Q: How does a small protein grip a surface where exposed aromatic rings lie among acidic side chains? That is the problem posed by this site on an ankyrin repeat domain-containing protein from Bacillaceae.

The target is: MDYLKLLRAENVSGLDEYLETHDVNEEINEQSLLYWAVYENNFAFTQRLIHHGVNINKKDKLGRTALHIACYFGFYDIAELLLQHHAIADDTCFERASKGWDGHYQSEVIDLLREYVQ

The starting design, an 80-residue minibinder, is: MESERERAAREAKERFREYMAYLRRQRRELRASGKVPIEVIREIFSAAERQAARALAQLLGGPGASPYADLFGLDPELLQ

In silico complex, binder last:
Amino acid sequence: MDYLKLLRAENVSGLDEYLETHDVNEEINEQSLLYWAVYENNFAFTQRLIHHGVNINKKDKLGRTALHIACYFGFYDIAELLLQHHAIADDTCFERASKGWDGHYQSEVIDLLREYVQ
Amino acid sequence: MESERERAAREAKERFREYMAYLRRQRRELRASGKVPIEVIREIFSAAERQAARALAQLLGGPGASPYADLFGLDPELLQ
Repeated sequence: MDYLKLLRAENVSGLDEYLETHDVNEEINEQSLLYWAVYENNFAFTQRLIHHGVNINKKDKLGRTALHIACYFGFYDIAELLLQHHAIADDTCFERASKGWDGHYQSEVIDLLREYVQ
Repeated sequence: MESERERAAREAKERFREYMAYLRRQRRELRASGKVPIEVIREIFSAAERQAARALAQLLGGPGASPYADLFGLDPELLQ
């Protein structure tokens, strides 16, 4: 069973089955399952991985967390979900949101991050 | 001077960003209204954003392994 195929098909029940035989914290193509769910802007998969106990603050080889990715792309609902589940809002989150994808300032995510820095 | 293809790509990205900003404003207003459960709002707008990204990726260069990888011109394996 191929996680990336499940993700693109948005097959949440297939994800539950996949996780019966796979570590929720495993990596595919050197990136976590959580990274891929966030990268695809897939709220349902992100929420499900959190419910299965994924390490929400896991860093990849470049020191990036899932929240950094959500900030870079301006994925507000995913960023909010991650923050509600104790993702760390650090200076890199603000940097990624300020100079995000294609150079764009992600103002809504910046405002959200400010609520969680305190 | 940018080529016709480069201009079309830039304009398509600009329209995509405008549409995404529109969707995000509509989501915020709908959440503030209290008329729709938050989980329904998240489902609708997340799906709309993914669909728009897939449509833009198809316009810019054809099918890809990920809507956002094709859209951003980045291979997911190169984003490490």

A: It has to cover the rings while giving the charges partners. Here, arginines on two binder helices meet the target's acids, and a binder loop lies over target Tyr39, Phe73 and Trp101. All structures and binding outcomes here are computed, not measured. Each round mutates the template, meaning the best design so far.

Q: What is the expected outcome of R24F+A69I?

A: Probably diminished binding. In the template, binder Arg24 hydrogen-bonds to the backbone of target Phe73 and Gly74, which a phenylalanine side chain cannot do, and binder Ala69 rests on target Tyr39. The variant has no reliable pose, so the cause is uncertain.

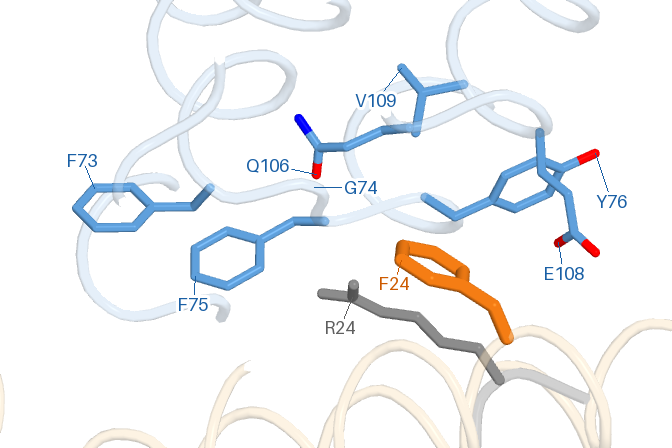
R24F near target Phe73, Gly74 and Glu108, with the old side chain gray, the new one orange and target residues blue. In every panel, a dashed line is a polar contact in that particular model; a bond that most other predictions lack is treated as absent in the text.

Q: Is it true that R31D+R42L would impair recognition?

A: True, as predicted. Binder Arg31 and Arg42 form salt bridges in the target's Asp77 and Glu80 patch. No dependable complex emerges, but removing both positive charges and adding a negative one plausibly turns attraction into repulsion.

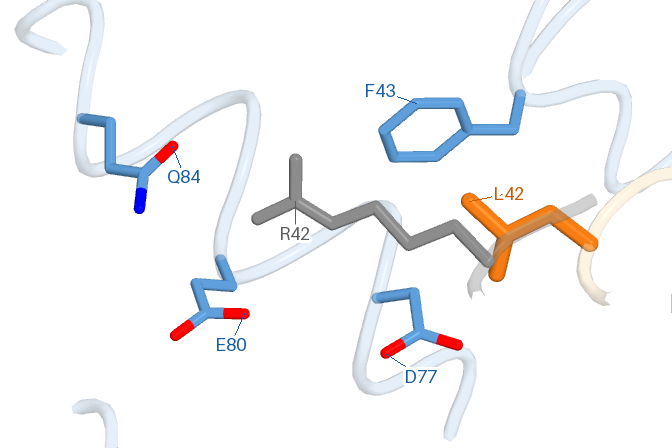
R42L beside target Phe43, Asp77 and Glu80.

Q: Does R27Y+L79I strengthen, weaken or preserve binding?

A: Weakens it, by this estimate. Binder Arg27 bridges target Asp77 and Glu108, while binder Leu79 touches target Tyr39. Tyrosine lacks the charge and isoleucine branches differently; without a trustworthy pose, either could matter.

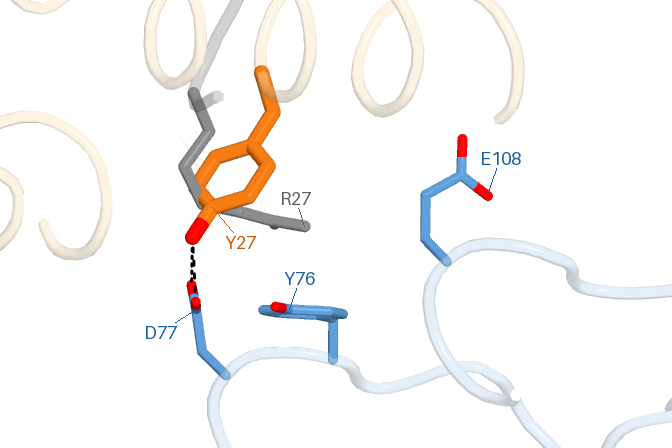
R27Y among target Tyr76, Asp77 and Glu108.

Q: What should I expect from R42K+S66E?

A: Probably weaker binding, with no settled placement. Lysine keeps binder Arg42's charge but shortens its reach. Binder Ser66 hydrogen-bonds to target Glu40, so a glutamate there may be repelled.

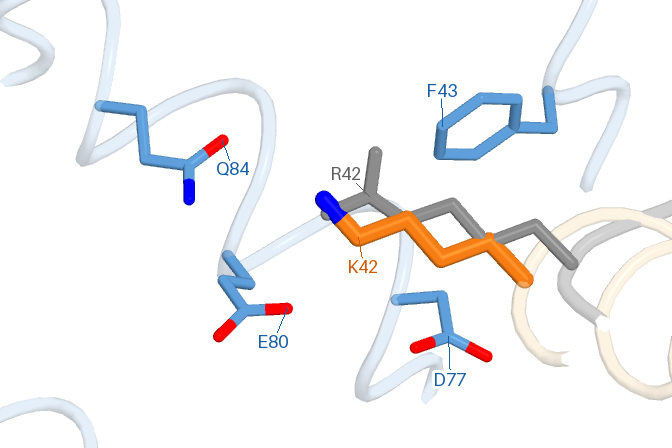
R42K near target Phe43, Asp77 and Glu80.

Q: Would R50Q+Y68W impair recognition?

A: Yes, in the prediction. Binder Arg50, on the second helix, pairs with target Glu10, and the loop's Tyr68 nestles against target Tyr39, Glu40, Asn41 and Phe75. The variant cannot be placed confidently, leaving both lost charge and added bulk as suspects.

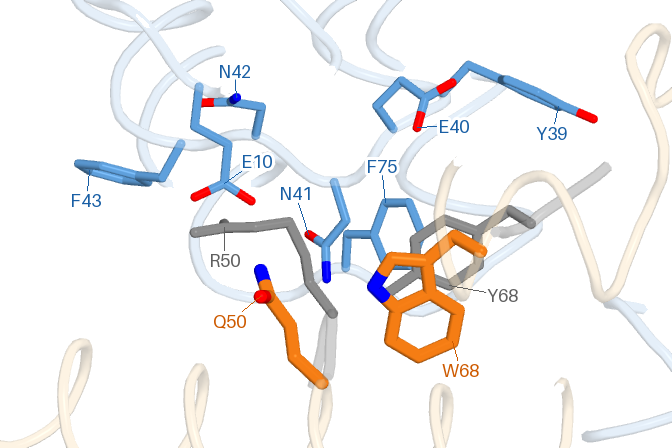
Y68W and R50Q with target Glu10, Tyr39, Asn41 and Phe75.

Q: What is your best estimate for Y68W+F72L?

A: Predicted binding is preserved, and the template stays. Binder Trp68 keeps tyrosine's packing partners, and binder Leu72 still covers target Phe73 and Trp101. That tolerance shifts suspicion in the previous round toward R50Q.

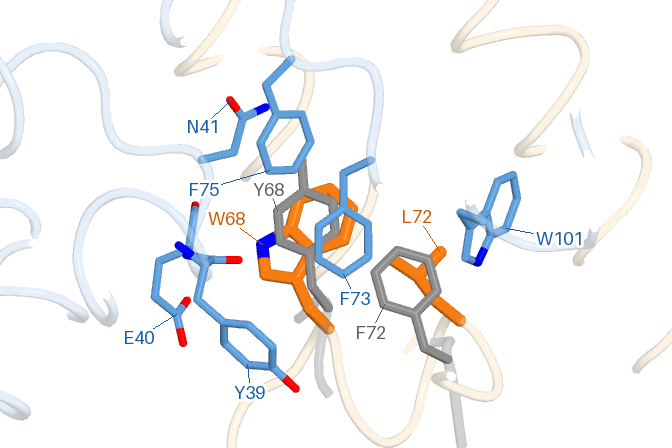
Y68W and F72L against target Tyr39, Phe73, Phe75 and Trp101.

Q: What is the likely result of R24L+R54H?

A: Probably diminished binding, without a reliable pose. Leucine cannot replace binder Arg24's hydrogen bonds, and a short, mostly neutral histidine is unlikely to keep binder Arg54's salt bridge with target Glu10.

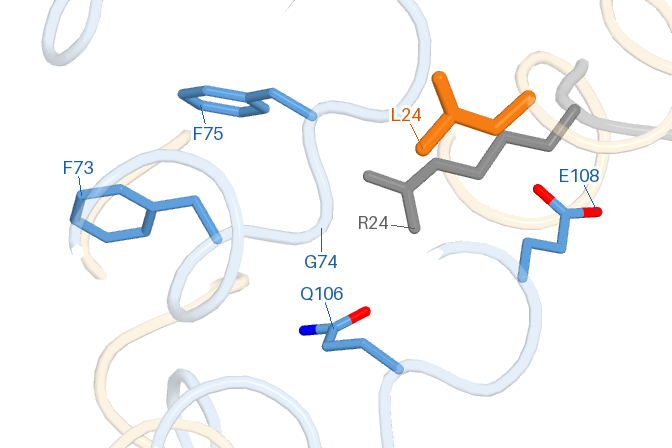
R24L, laid onto the template's pose, near target Phe73, Gly74 and Glu108.

Q: True or false: R50Q+S66W would impair recognition?

A: True, as modelled, and the pose is unresolved. The binder again loses the charge facing target Glu10, although tryptophan replacing its small Ser66 could also crowd target Tyr39 and Glu40.

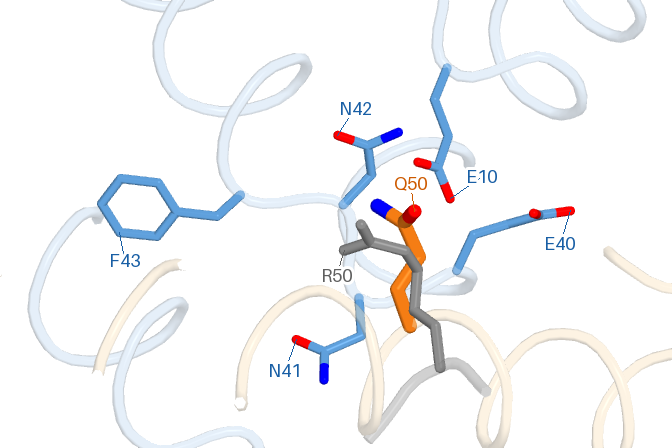
R50Q beside target Glu10, Glu40 and Asn41.

Q: Is binding stronger, weaker or preserved with R42H+E77A?

A: Preserved, by this estimate, so neither mutation is kept. Binder His42 still contacts target Phe43 and trades the salt bridge to target Glu80 for a hydrogen bond to target Asp77. Binder Ala77 only grazes the target. Arginine therefore seems dispensable at binder position 42.

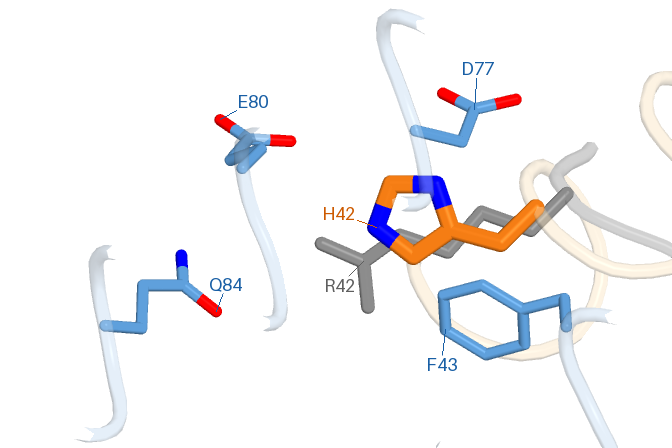
R42H with target Phe43, Asp77 and Glu80.

Q: What is expected of R25P+Y68F?

A: Probably reduced binding, with no dependable pose. Binder Arg25 has no steady target contact, but proline could disrupt the first helix. Phenylalanine also lacks the hydroxyl of binder Tyr68, which hydrogen-bonds to target Asn41.

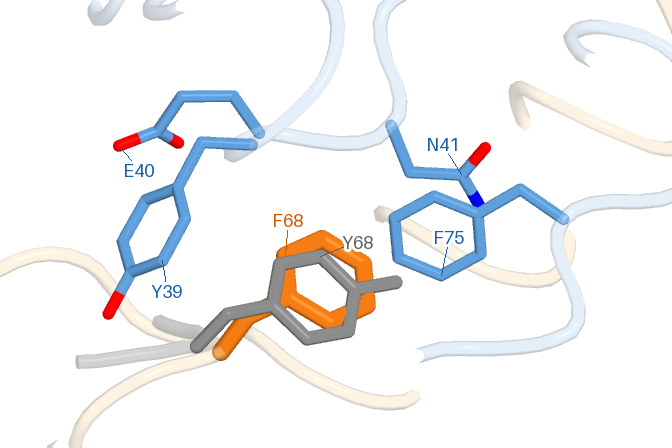
Y68F among target Tyr39, Glu40, Asn41 and Phe75.

Q: Is it true that F16Y+R42S would impair recognition?

A: Not true; predicted recognition improves greatly, and this becomes the template. Binder Tyr16 reaches target Trp101, where phenylalanine made no steady contact. Binder Ser42 lies against target Phe43 and hydrogen-bonds to target Asp77. Binder Glu39 and Glu43 also gain contacts with target Gln47 and Phe43, respectively, though binder Arg24 and Ser46 lose hydrogen bonds. A smaller residue may let the second helix settle better, but neither mutation can be credited alone.

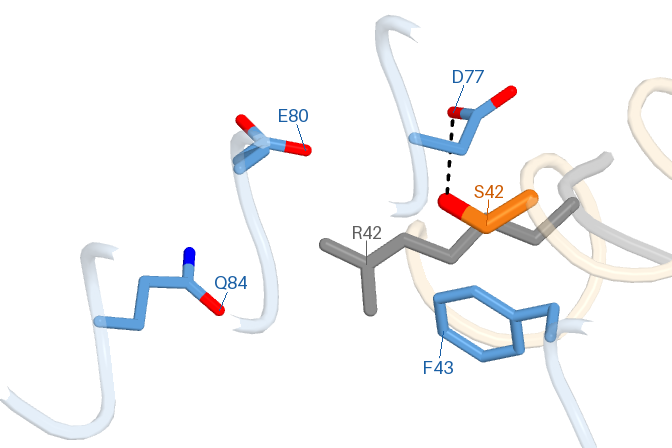
R42S beside target Phe43, Asp77 and Glu80.

Q: Would R17H+Y68Q strengthen, weaken or preserve binding?

A: Strengthen it, by this estimate, and both mutations join the template. Binder His17 exchanges a salt bridge with target Asp102 for a hydrogen bond and lies against target Trp101 and His104. Binder Gln68 keeps only target Glu40 among tyrosine's packing partners. The histidine's ring contacts may outweigh that loss, but the effects are not separated.

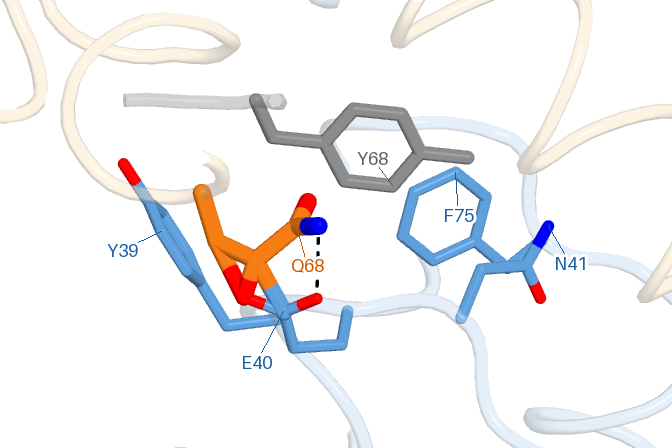
Y68Q near target Tyr39, Glu40 and Phe75.

Q: What outcome is expected for K13F+E39D?

A: Probably greatly diminished binding. Binder Phe13 touches target Trp101 but forfeits lysine's salt bridge to target Asp102. Binder Asp39 keeps the hydrogen bond to target Gln47 and adds contact with target Phe43, so the lost charge pair looks the likelier cause.

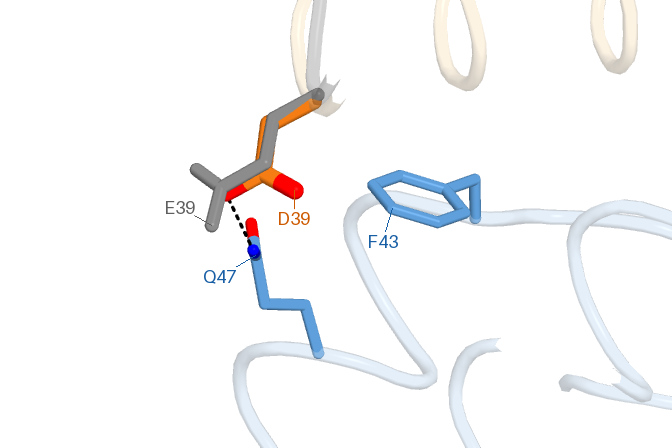
E39D beside target Phe43 and Gln47.

Q: Would A21E+E39D impair recognition?

A: No, predicted recognition stays steady, and the template is unchanged. Binder position 21 has no steady target contact either way, while binder Asp39 swaps the bond to target Gln47 for contact with target Phe43. E39D thus seems tolerable, which further implicates K13F in the previous round.

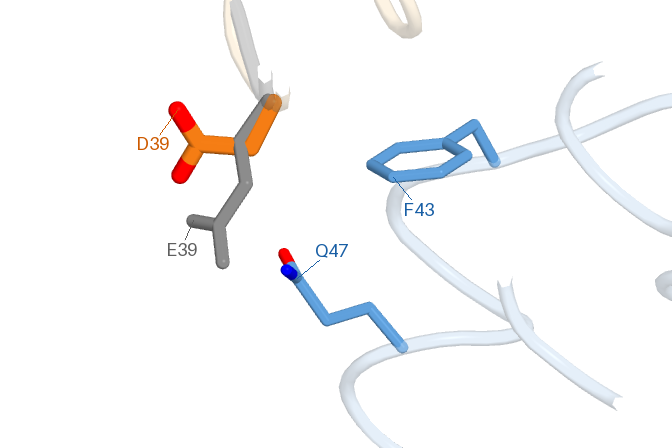
E39D with target Phe43 and Gln47.

Q: What is your best estimate for R31N+S46H?

A: Much weaker predicted binding, with no trustworthy pose. Asparagine cannot keep binder Arg31's salt bridge to target Glu80. Binder Ser46 only brushes target Asn41, Phe43 and Asp77, and histidine may not fit that gap.

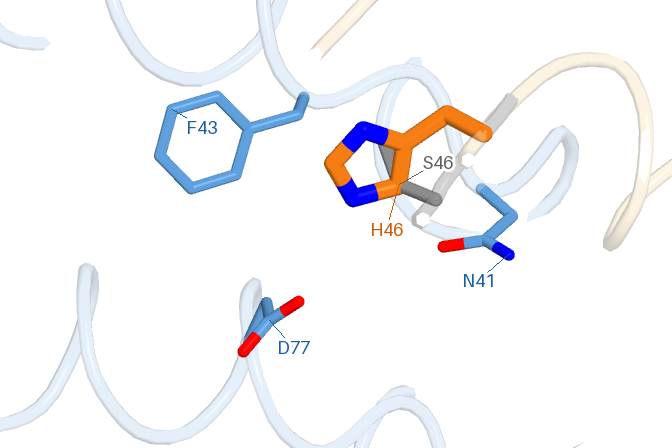
S46H among target Asn41, Phe43 and Asp77.

Q: What should I expect from R24H+E39D?

A: Probably improved binding, and both mutations enter the template. Binder His24 gives up the salt bridge to target Glu108 but touches both that residue and target Tyr76. Binder Asp39 contacts target Phe43 and hydrogen-bonds to target Gln47. The pose shifts, and binder Arg27 also loses its bridge to target Glu108, so the gain may reflect a better overall fit.

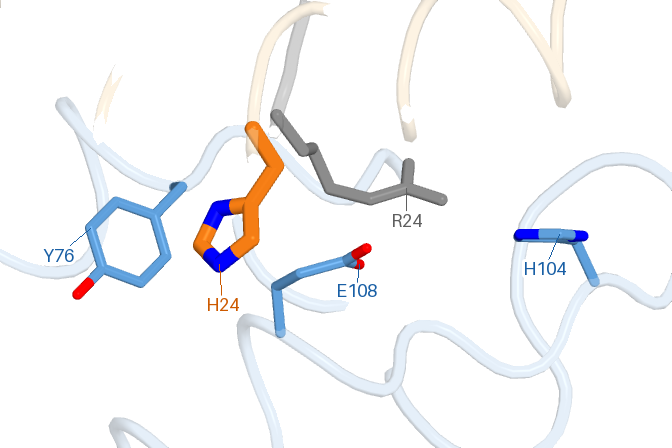
R24H near target Tyr76, His104 and Glu108.

Q: True or false: K13F+F72E would impair recognition?

A: True, and severely, as predicted. Binder position 13 again loses its salt bridge to target Asp102. Binder Phe72, which by now rests on target Arg64 and Ile69, becomes a glutamate making just a backbone hydrogen bond to target Tyr39. Both lost charge pairing and lost packing may contribute.

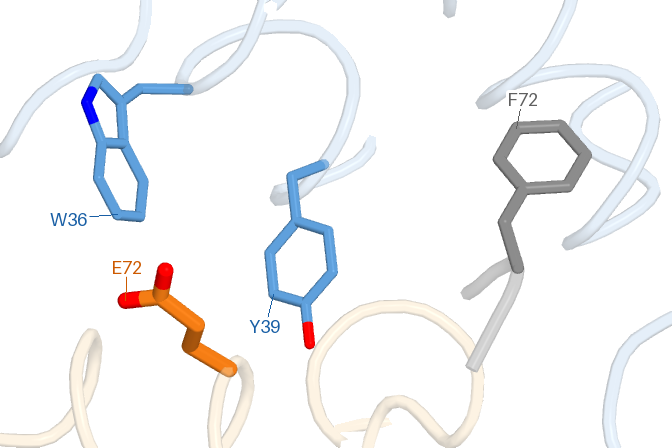
F72E near target Trp36 and Tyr39, with the old binder laid onto the new pose.

Q: Does R31M+R50L strengthen, weaken or preserve binding?

A: Weakens it sharply, by this estimate. Binder Arg31 pairs with target Asp77 and Glu80, and binder Arg50 with target Glu10. No reliable complex emerges, but hydrophobic replacements presumably leave those acids poorly compensated.

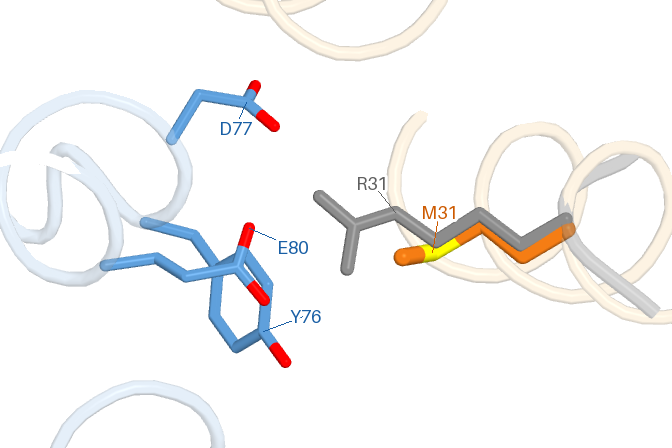
R31M, laid onto the template's pose, near target Tyr76, Asp77 and Glu80.

Q: What is the likely result of Y16M+S46V?

A: Probably much diminished binding. Methionine removes the binder ring that meets target Trp101, and valine is bulkier than binder Ser46 and an indifferent helix former. With the pose unresolved, contacts cannot distinguish these explanations.

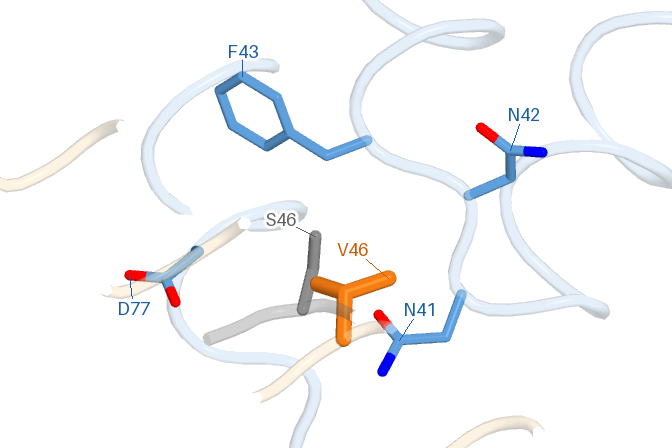
S46V beside target Asn41, Phe43 and Asp77.

Q: Which design comes out best overall?

A: The one carrying F16Y+R17H+R24H+E39D+R42S+Y68Q. Its interface is confidently modelled, and its predicted binding is far better than the starting design's.

Its sequence is: MESERERAAREAKERYHEYMAYLHRQRRELRASGKVPIDVISEIFSAAERQAARALAQLLGGPGASPQADLFGLDPELLQ

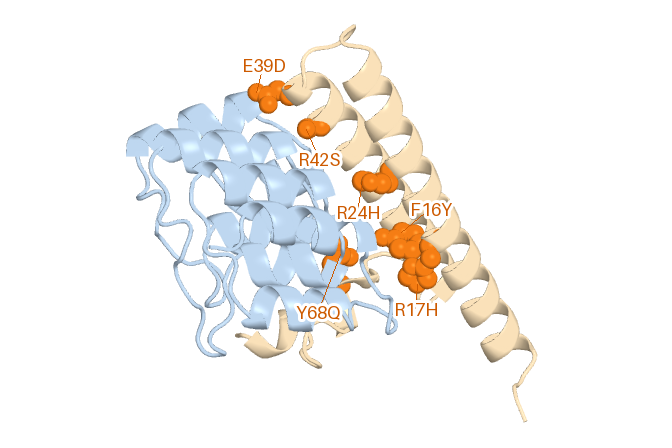
The whole final complex, with the target pale blue, the binder pale orange and side chains that differ from the start as orange spheres.

Q: So what does this target want from a binder?

A: The predictions favor positive charges facing its acids: binder Lys13 at target Asp102, binder Arg27 and Arg31 at the target's Asp77 and Glu80 patch, and binder Arg50 and Arg54 at target Glu10. They also favor polar rings beside its aromatics, with binder Tyr16 and His17 on target Trp101 and binder His24 on target Tyr76. Near target Phe43, the favored design has short polar side chains, binder Asp39, Ser42 and Ser46. In the loop, binder Leu71 and Phe72 supply hydrophobic cover, while position 68 accepts several hydrogen-bonding residues.

Because mutations come in pairs, individual roles remain inferences. Still, the predictions argue against removing the positive charge at binder positions 13, 27, 31 or 50, placing purely hydrophobic residues at 24, enlarging 46 or 66, putting an acid at 72, or introducing proline into the first helix.